The target is a dehydratase from Streptomyces.

Target sequence: MPAAPCSPVGAAPGVLDRAEDGARTVVTVDVDEQVFPGHYPGFPIFPGVCIVECVHRSALATAPAVAGAAWRLSAIESTRFLSPVYPGDRLTTELRWSRQAGSWRCTATASTERGPAAHVRLRFETEPTT

Starting nanobody sequence, numbered sequentially like the target: QVQLVESGGGLVQPGGSLRLSCAASGISFIILLSGWYRQAPGKQRELVARSFYNGFTDYADSVKGRFTISRDNDKSTVYLQMNSLKPEDTAVYYCNIIYLDLEDGRIALSWGQGTQVTVSS

The two are predicted to dock like this:
């Protein structure tokens, strides 16, 4: 049995590269993605909340390591949706991390082959794991 | 700002059931994505279940078939029905939502403060 369709909102993103304070990731928006039903039937567009979730998962997958702690999304600080994302698109997310007064900010641009699709800014807090 | 209050946690025996509620209140909003997370001592907060605006739901493998997320839009309340509970389900359970704020058109996030679930004999 094949694995359940790998939803960009469910599966870990592919990591293209990492740097000290940034990363790039990619997901392919499956033509059979289960979030499409009920959203513009007959002309499906990947919902903005799903783009945010892809960014969130990309941020978690590439977050800088912090000993004895884990990351928790504490706020969605900003979202700007610039262009639609369609079934079959490759959604590439460029992320940067910066420290902000006792928390961490992740800024991201999600893009398709047609250009930028969204700008997203997330705030994370660390939580002790030990 | 939307405020979330969880309830329904408690002490239950293995095999028992609990229903968690997450009541949302505050400004005019539309829930786009709702979720239940849990955090056991010494572990990261992990996704348990989530529900999208269109009714699509997904679940952590460890709870599939035992837990069901649902919501009542008229009450602005998200539920987690937990059946066949196991000791490893013991954790603080948190709800969150990602919502459209109808006053300013922005997408925002709120977390609840958590409710304890303890499964022990």
């Amino acid at each position: 049995m094949p694995a359940a369709p790998c939803s960009p909102v469910g599966a870990a993103p592919g990591v293209l590269d990492r740097a000290e304070d940034g990363a790039r990731t990619v997901v392919t928006v499956d033509v059979d993605e289960q979030v499409f039903p009920g959203h513009y039937p007959g002309f499906p567009i990947f919902p903005g909340v799903c783009i945010v979730e892809c960014v969130h998962r990309s941020a978690l997958a590439t977050a800088p390591a912090v000993a004895g702690a884990a990351w928790r999304l504490s706020a969605i600080e900003s979202t700007r949706f610039l262009s639609p994302v369609y079934p079959g698109d490759r959604l590439t997310t460029e992320l940067r991390w910066s420290r902000q007064a006792g928390s961490w900010r992740c800024t991201a641009t999600a893009s398709t082959e047609r250009g930028p699709a969204a700008h997203v800014r997330l705030r994370f807090e660390t939580e002790p794991t030990t | 700002q939307v405020q979330l209050v969880e309830s329904g946690g408690g002490l239950v025996q293995p095999g028992g059931s609990l229903r968690l509620s997450c009541a949302a209140s505050g400004i005019s909003f539309i829930i786009l994505l709702s979720g239940w997370y849990r955090q056991a001592p010494g572990k990261q907060r992990e996704l348990v279940a989530r529900s999208f605006y269109n009714g699509f739901t997904d679940y952590a493998d460890s709870v599939k078939g035992r837990f069901t997320i649902s919501r009542d839009n008229d009450k602005s309340t998200v539920y987690l029905q937990m059946n066949s509970l196991k000791p490893e389900d013991t954790a603080v359970y948190y709800c969150n939502i990602i919502y459209l704020d109808l006053e300013d058109g922005r997408i925002a996030l709120s977390w609840g403060q958590g409710t304890q679930v303890t499964v022990s004999s």

All structures here are computed models of the complex, and all binding outcomes are predictions drawn from them rather than measurements.

## Variant 1: positions 32 and 50

The predicted effect of L32I with R50M on binding is strongly negative. In the starting binder, Leu32 rests against target Val49, while Arg50 forms a salt bridge with target Glu53 and a hydrogen bond to the Val9 backbone. The variant cannot be placed reliably on the target. Methionine can make neither of arginine's polar interactions, a plausible cause, although Ile32 may contribute.

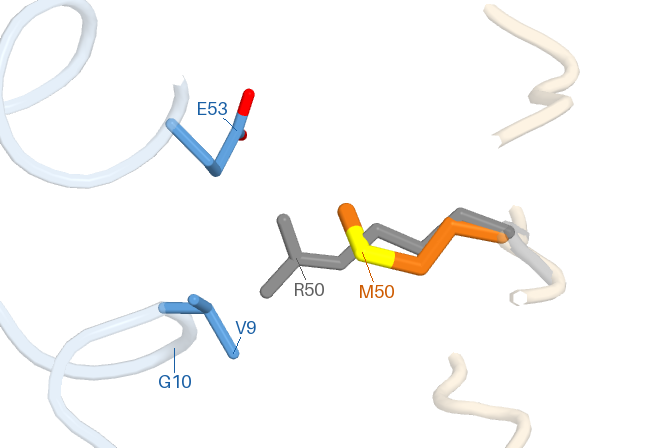
R50M near target Val9, Gly10 and Glu53, overlaid on the earlier pose, with the old side chain gray, the new one orange and target residues blue. Only one of the repeated predictions is pictured each time, with dashes for its possible hydrogen bonds; the description keeps to bonds found in a majority of the models.

## Variant 2: positions 33 and 52–54

When introduced together, L33I, F52Y, Y53T and N54T are predicted to impair binding severely. The original CDR2 residues grip a target loop: Phe52 touches Val35 as well as Val9 and Cys50, Tyr53 hydrogen-bonds to the Val35 backbone, and Asn54 to those of Gln34, Val35 and Pro37. Binder Leu33 meets target Val49. No dependable pose emerges, perhaps because so much of this grip changes at once.

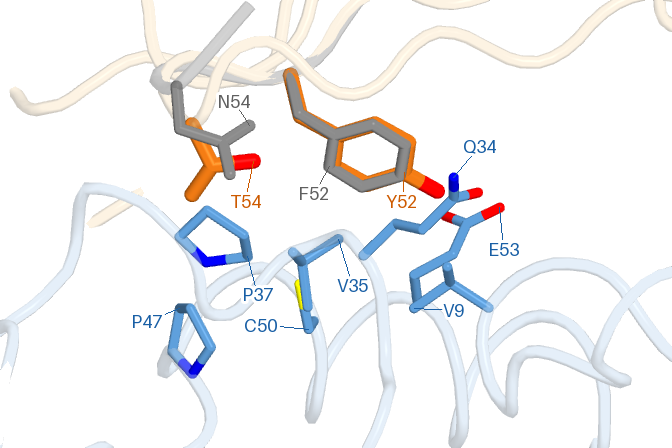
N54T and F52Y, overlaid on the earlier pose, near target Val9, Gln34, Val35 and Cys50.

## Variant 3: positions 34, 56, 101 and 106

The binder bearing S34A, F56Y, D101N and R106Q is expected to engage the target more tightly than the starting design, and becomes the current lead. Tyr56 lies against target Gln34 as phenylalanine did, Gln106 now brushes target Thr79, and binder Leu33 gains contact with target Glu53. Binder positions 34 and 101 make no lasting contact. These small changes do not single out a cause.

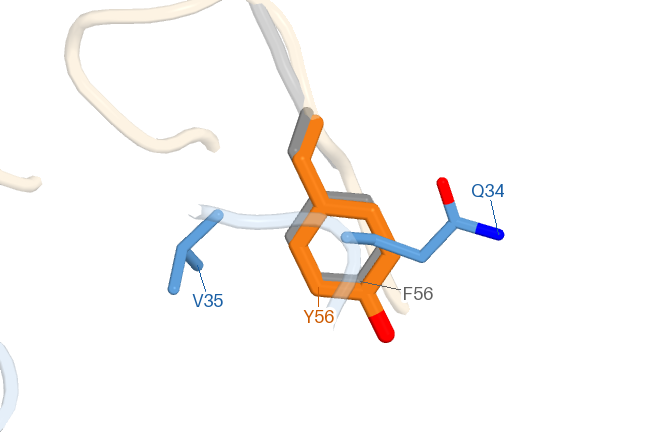
F56Y beside target Gln34 and Val35.

## Variant 4: positions 53 and 108

The binder bearing Y53S and A108R outperforms the current lead in the predictions and replaces it. Ser53 only grazes target His39, giving up tyrosine's hydrogen bonds to Val35 and His39 and its packing against Pro47 and Val49. Binder Leu33 also leaves target Glu53. However, Arg108 hydrogen-bonds to the backbone of target Ile76 and Glu77, where alanine hardly reached, and Gln106 bonds to the Thr79 backbone. Better anchoring of CDR3 along this target strand may outweigh the losses.

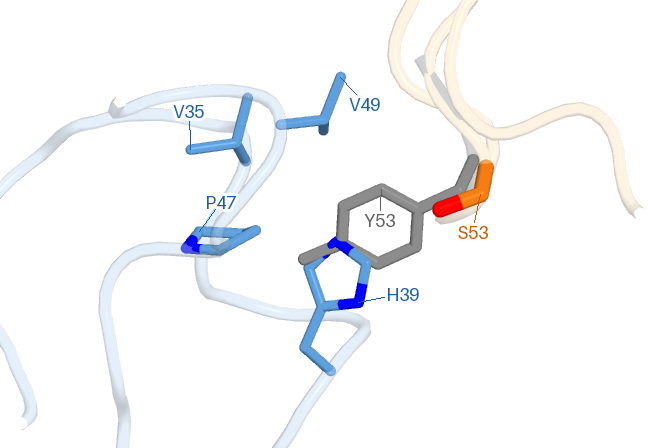
Y53S near target Val35, His39, Pro47 and Val49.

## Variant 5: positions 30 and 103–105

The computed effect of I30R, E103D, D104E and G105N is positive, and all are carried forward. None of these positions touches the target steadily, before or after. Elsewhere, binder Leu33 regains target Glu53, Tyr56 adds target Val35, and Gln106 gains a further hydrogen bond to target Thr79. The benefit may be indirect, arising through loop conformation.

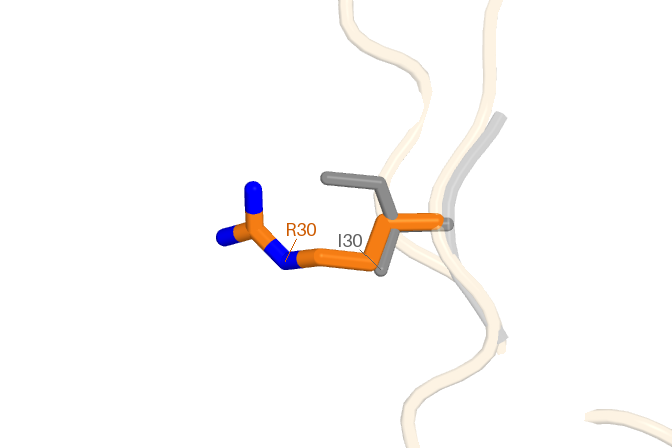
I30R, with no target residue near enough to draw.

## Variant 6: positions 50 and 56

In this binder, R50N with Y56H is predicted to weaken binding greatly. Asparagine is short and neutral, so it cannot reproduce the salt bridge to target Glu53, and histidine offers target Gln34 and Val35 a smaller, more polar ring. As with Met50, modelling finds no convincing arrangement, which casts suspicion on the loss of Arg50.

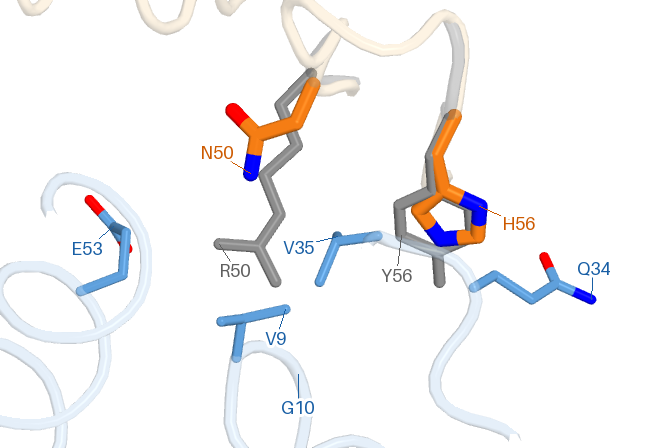
R50N and Y56H, overlaid on the earlier pose, near target Val9, Gln34, Val35 and Glu53.

## Variant 7: positions 53, 54, 58 and 105

With S53Y, N54D, D58S and N105G, the binder is expected to hold the target far less tightly than the current lead. Tyr53 meets target His39 and Ser58 bonds to the target Cys6 backbone, but Asp54 loses asparagine's hydrogen bonds to target Gln34 and Val35. Binder Arg50 and Phe52 also release target Val9. Since Tyr53 and Gly105 were present in earlier leads, Asp54 is a reasonable suspect: its carboxylate cannot donate hydrogen bonds to backbone carbonyls.

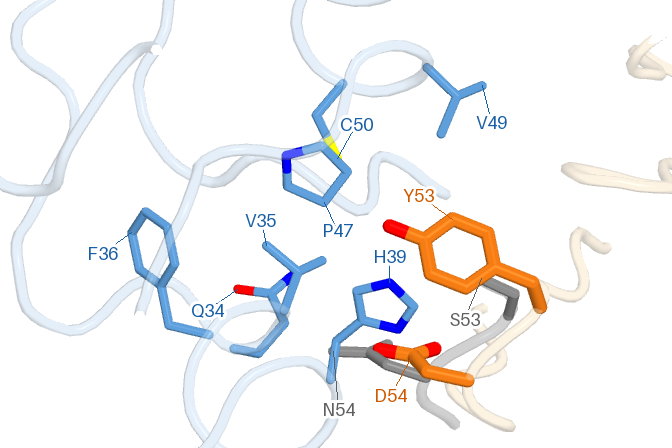
N54D and S53Y near target Gln34, Val35 and His39.

## Variant 8: positions 33 and 50

The binder bearing L33Y and R50V falls far short of the current lead in predicted binding. Leu33 packed against target Val49 and Glu53, whereas the bulkier tyrosine merely skims Val49. Val50 makes no steady contact, leaving Glu53 without its salt bridge. Both substitutions thus withdraw contacts from the same target helix, and both may be costly.

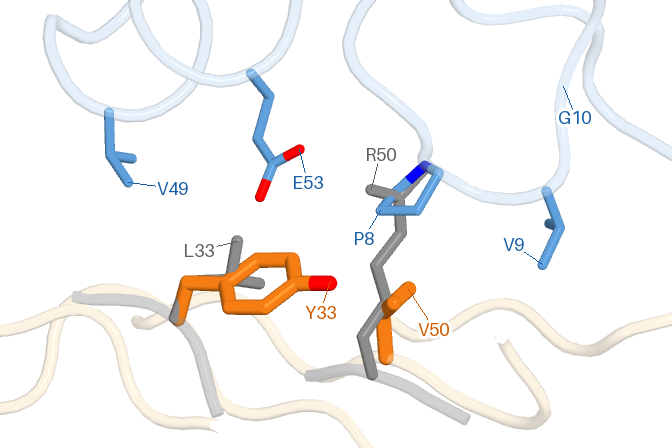
R50V and L33Y near target Val9, Val49 and Glu53.

## Variant 9: positions 33, 50, 56 and 108

The modelled effect of L33V, R50E, Y56R and R108H is strongly negative. The binder adopts a different pose, with Val33 against target Ile76 and His108 just reaching target Pro5, while Glu50 and Arg56 find no stable partners. In the old pose, Glu50 would face target Glu53, so charge repulsion may help drive the rearrangement.

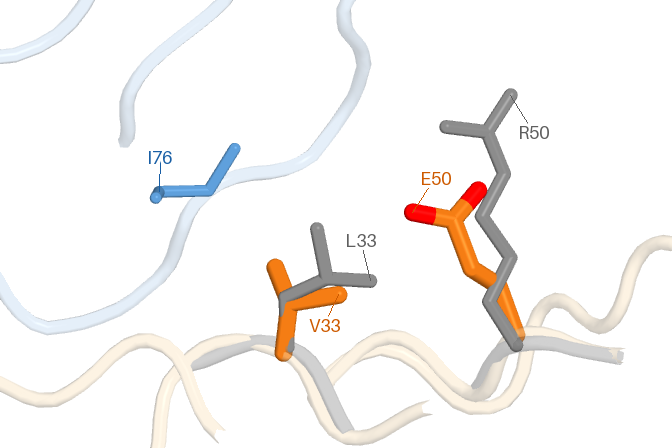
R50E and L33V near target Ile76, with the old binder overlaid on the new pose.

## Variant 10: positions 56 and 98

Introducing Y56T and I98T is predicted to impair binding. Thr56 keeps target Gln34 but exchanges Val35 for Pro8, and Thr98 keeps target Val49 but no longer reaches Ile76. Binder Arg50 and Phe52 lose target Val9. Both new side chains are smaller and probably cover these hydrophobic surfaces less well.

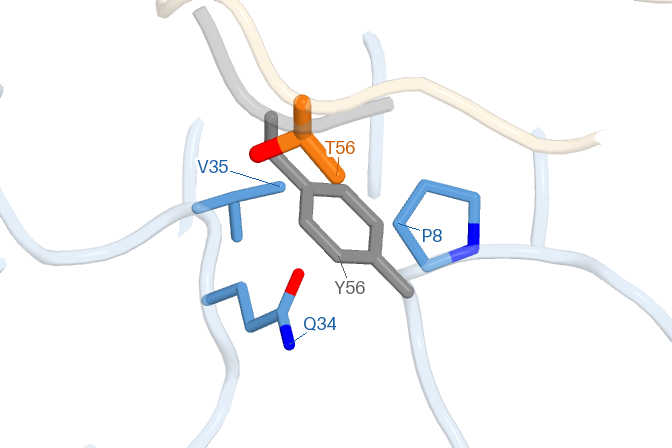
Y56T near target Pro8, Gln34 and Val35.

## Variant 11: positions 33 and 54

The binder bearing L33H and N54Q is computed to bind much less tightly than the current lead. His33 retains target Val49 and hydrogen-bonds to Glu53, but Gln54 leaves target Gln34 and Val35 for His39. The pose shifts, and binder Arg45, Arg50 and Phe52 all lose contacts. Glutamine preserves the amide but adds a methylene, suggesting that length matters here.

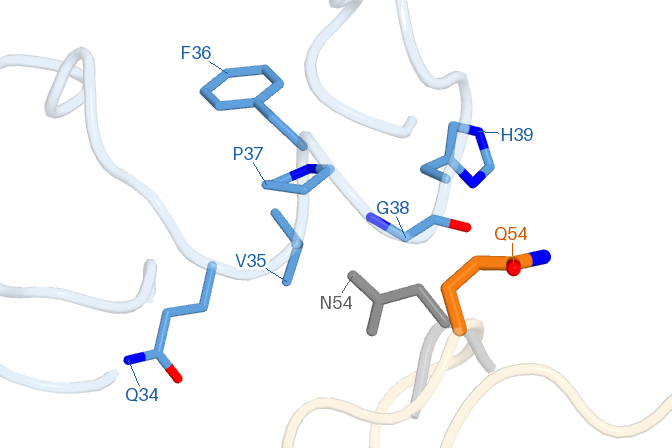
N54Q along the target loop from Gln34 to His39.

## Variant 12: positions 33 and 58

The binder bearing L33F and D58P performs about like the current lead in the predictions, and is not adopted. Phe33 keeps leucine's target partners, Val49 and Glu53, and adds Pro8. Pro58 settles against target Cys6, whereas aspartate only grazed Gly10. Binder Arg50 and Phe52 lose target Val9, and Phe52 trades Val35 for Pro8 too. Gains and losses appear to balance.

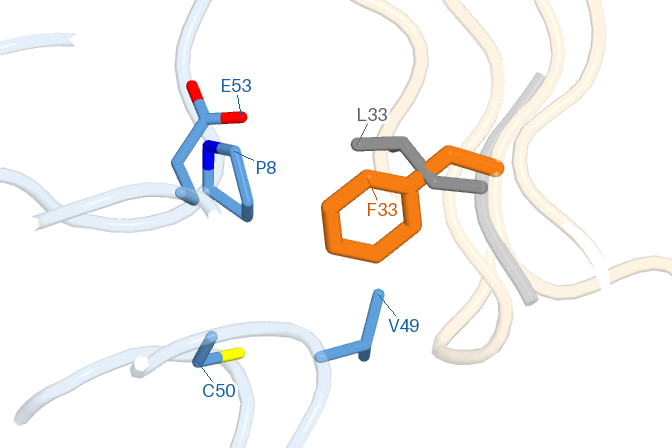
L33F near target Pro8, Val49, Cys50 and Glu53.

## Variant 13: positions 52, 55, 56 and 106

The predicted effect of F52I, G55Y, Y56N and Q106L is sharply negative. Ile52 retains target Val9 and Cys50 but not Val35. Tyr55 takes over the contacts with target Gln34 and Val35, Asn56 turns to target Ser7, and binder Asn54 loses Val35. Leu106 cannot replace glutamine's bonds to target Thr79, and Arg108 releases the target Ile76 backbone. Weakening CDR2 and CDR3 together probably accounts for the decline.

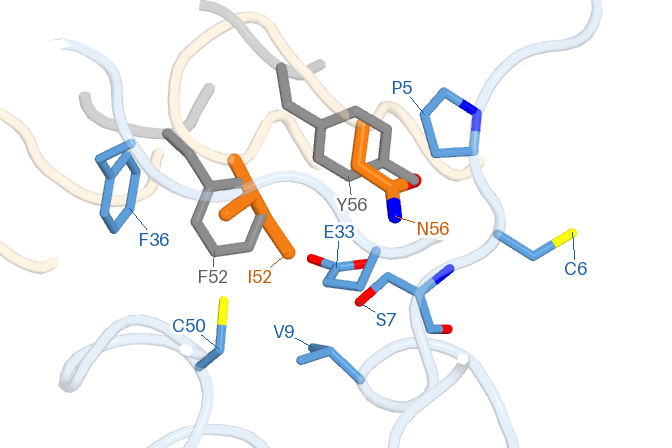
F52I and Y56N near target Ser7, Val9 and Cys50.

## Variant 14: positions 32 and 55

Together, L32F and G55P are predicted to impair binding heavily. Phe32 touches target Val49 as leucine did, and position 55 remains out of contact. Binder Arg50 and Phe52 lose target Val9, but variant 12 tolerated that, so the contacts do not explain the result. Proline might strain a CDR2 turn that favors glycine.

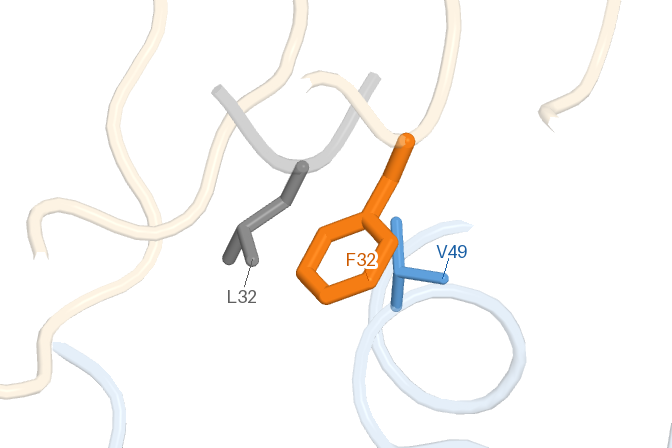
L32F beside target Val49.

## Variant 15: positions 56 and 105

The binder bearing Y56F and N105D is expected to engage the target about as tightly as the current lead, which is retained. Phe56 covers target Gln34 and Val35 just as tyrosine does, and position 105 still has no steady partner. The ring therefore seems to matter more than its hydroxyl.

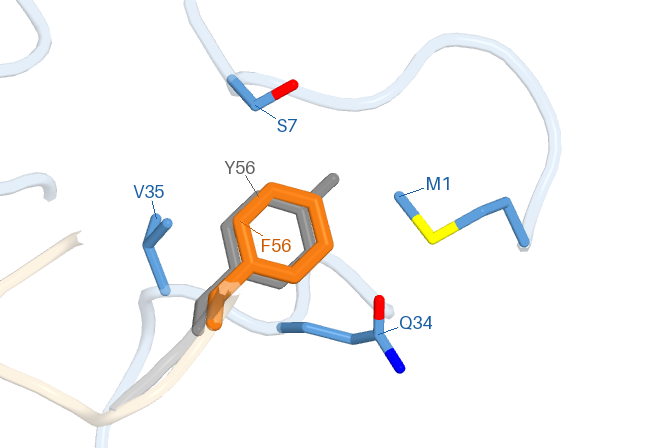
Y56F near target Ser7, Gln34 and Val35.

## Variant 16: positions 33, 56, 98 and 109

The binder bearing L33F, Y56K, I98S and L109K greatly underperforms the current lead in the predictions. No trustworthy complex is obtained. Ile98 had covered target Val49 and Ile76, and Leu109 had lain along target Leu73 to Ile76. Phe33 was tolerated earlier, so the likelier causes are polar or charged groups at these hydrophobic sites and the lost ring at binder position 56.

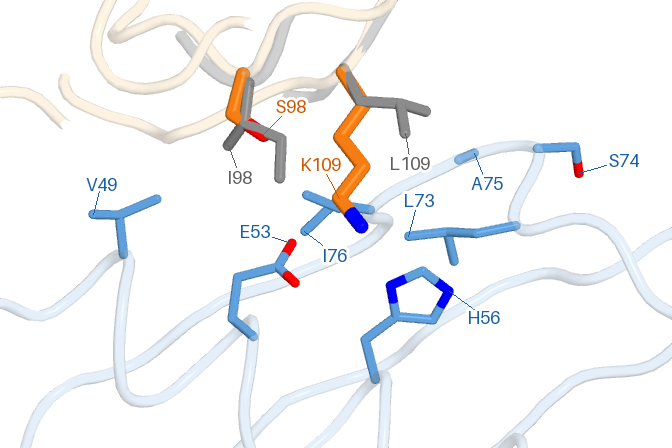
L109K and I98S, overlaid on the earlier pose, near target Val49 and Leu73 to Ile76.

## Variant 17: positions 33, 52, 56 and 98

The computed effect of L33N, F52M, Y56T and I98H is strongly negative, and the pose is left uncertain. Polar side chains replace the binder's Leu33 and Ile98 around target Val49, while both aromatic rings against target Val35 disappear. Lost hydrophobic packing is a likely explanation, though no single substitution can be blamed.

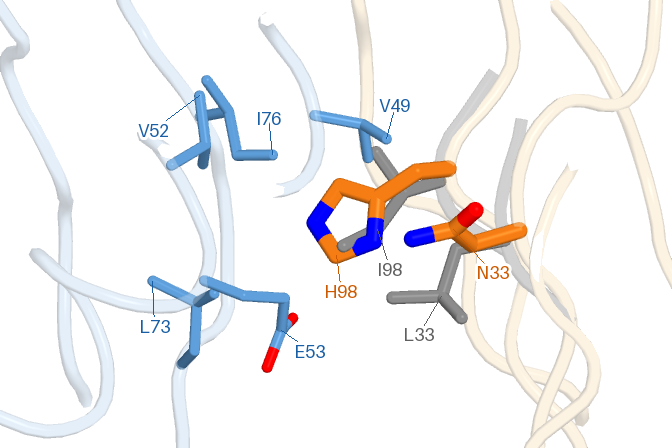
I98H and L33N, overlaid on the earlier pose, near target Val49, Glu53 and Ile76.

## What the target favors

The best design is variant 5, which accumulates the substitutions of variants 3, 4 and 5. It has a confidently modelled interface and is predicted to bind far better than the start.

Final sequence: QVQLVESGGGLVQPGGSLRLSCAASGISFRILLAGWYRQAPGKQRELVARSFSNGYTDYADSVKGRFTISRDNDKSTVYLQMNSLKPEDTAVYYCNIIYLNLDENQIRLSWGQGTQVTVSS

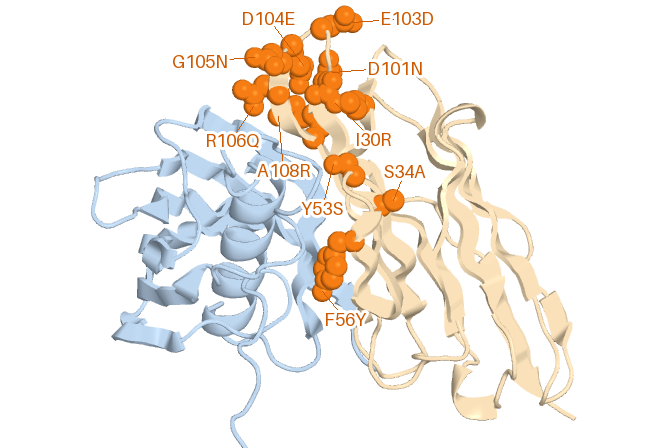
The final complex, with the target pale blue, the binder pale orange and side chains that differ from the start as orange spheres.

The predictions favor hydrophobic side chains at binder positions 32, 33, 98 and 109, covering target Val49 and Leu73 to Ile76, with Ile107 against target Phe81. Position 33 accepts leucine or, alongside Pro58, phenylalanine. In CDR2, they favor Arg50 opposite target Glu53, Phe52 against target Val9, Val35 and Cys50, Asn54 bonding to the target's Gln34 and Val35 backbone, and tyrosine or phenylalanine at 56. In CDR3, Gln106 and Arg108 supply hydrogen bonds to target Thr79, Ile76 and Glu77. Framework Arg45 pairs with target Glu127 and Trp111 packs against target Arg72, although neither was varied.

The models argue against replacing the binder's Arg50, Phe52, Asn54 or Gly55, removing the ring at 56, or placing polar groups at 98 and 109. Because every variant combines substitutions, these are inferred preferences, best supported where a pattern recurs, as it does at position 50.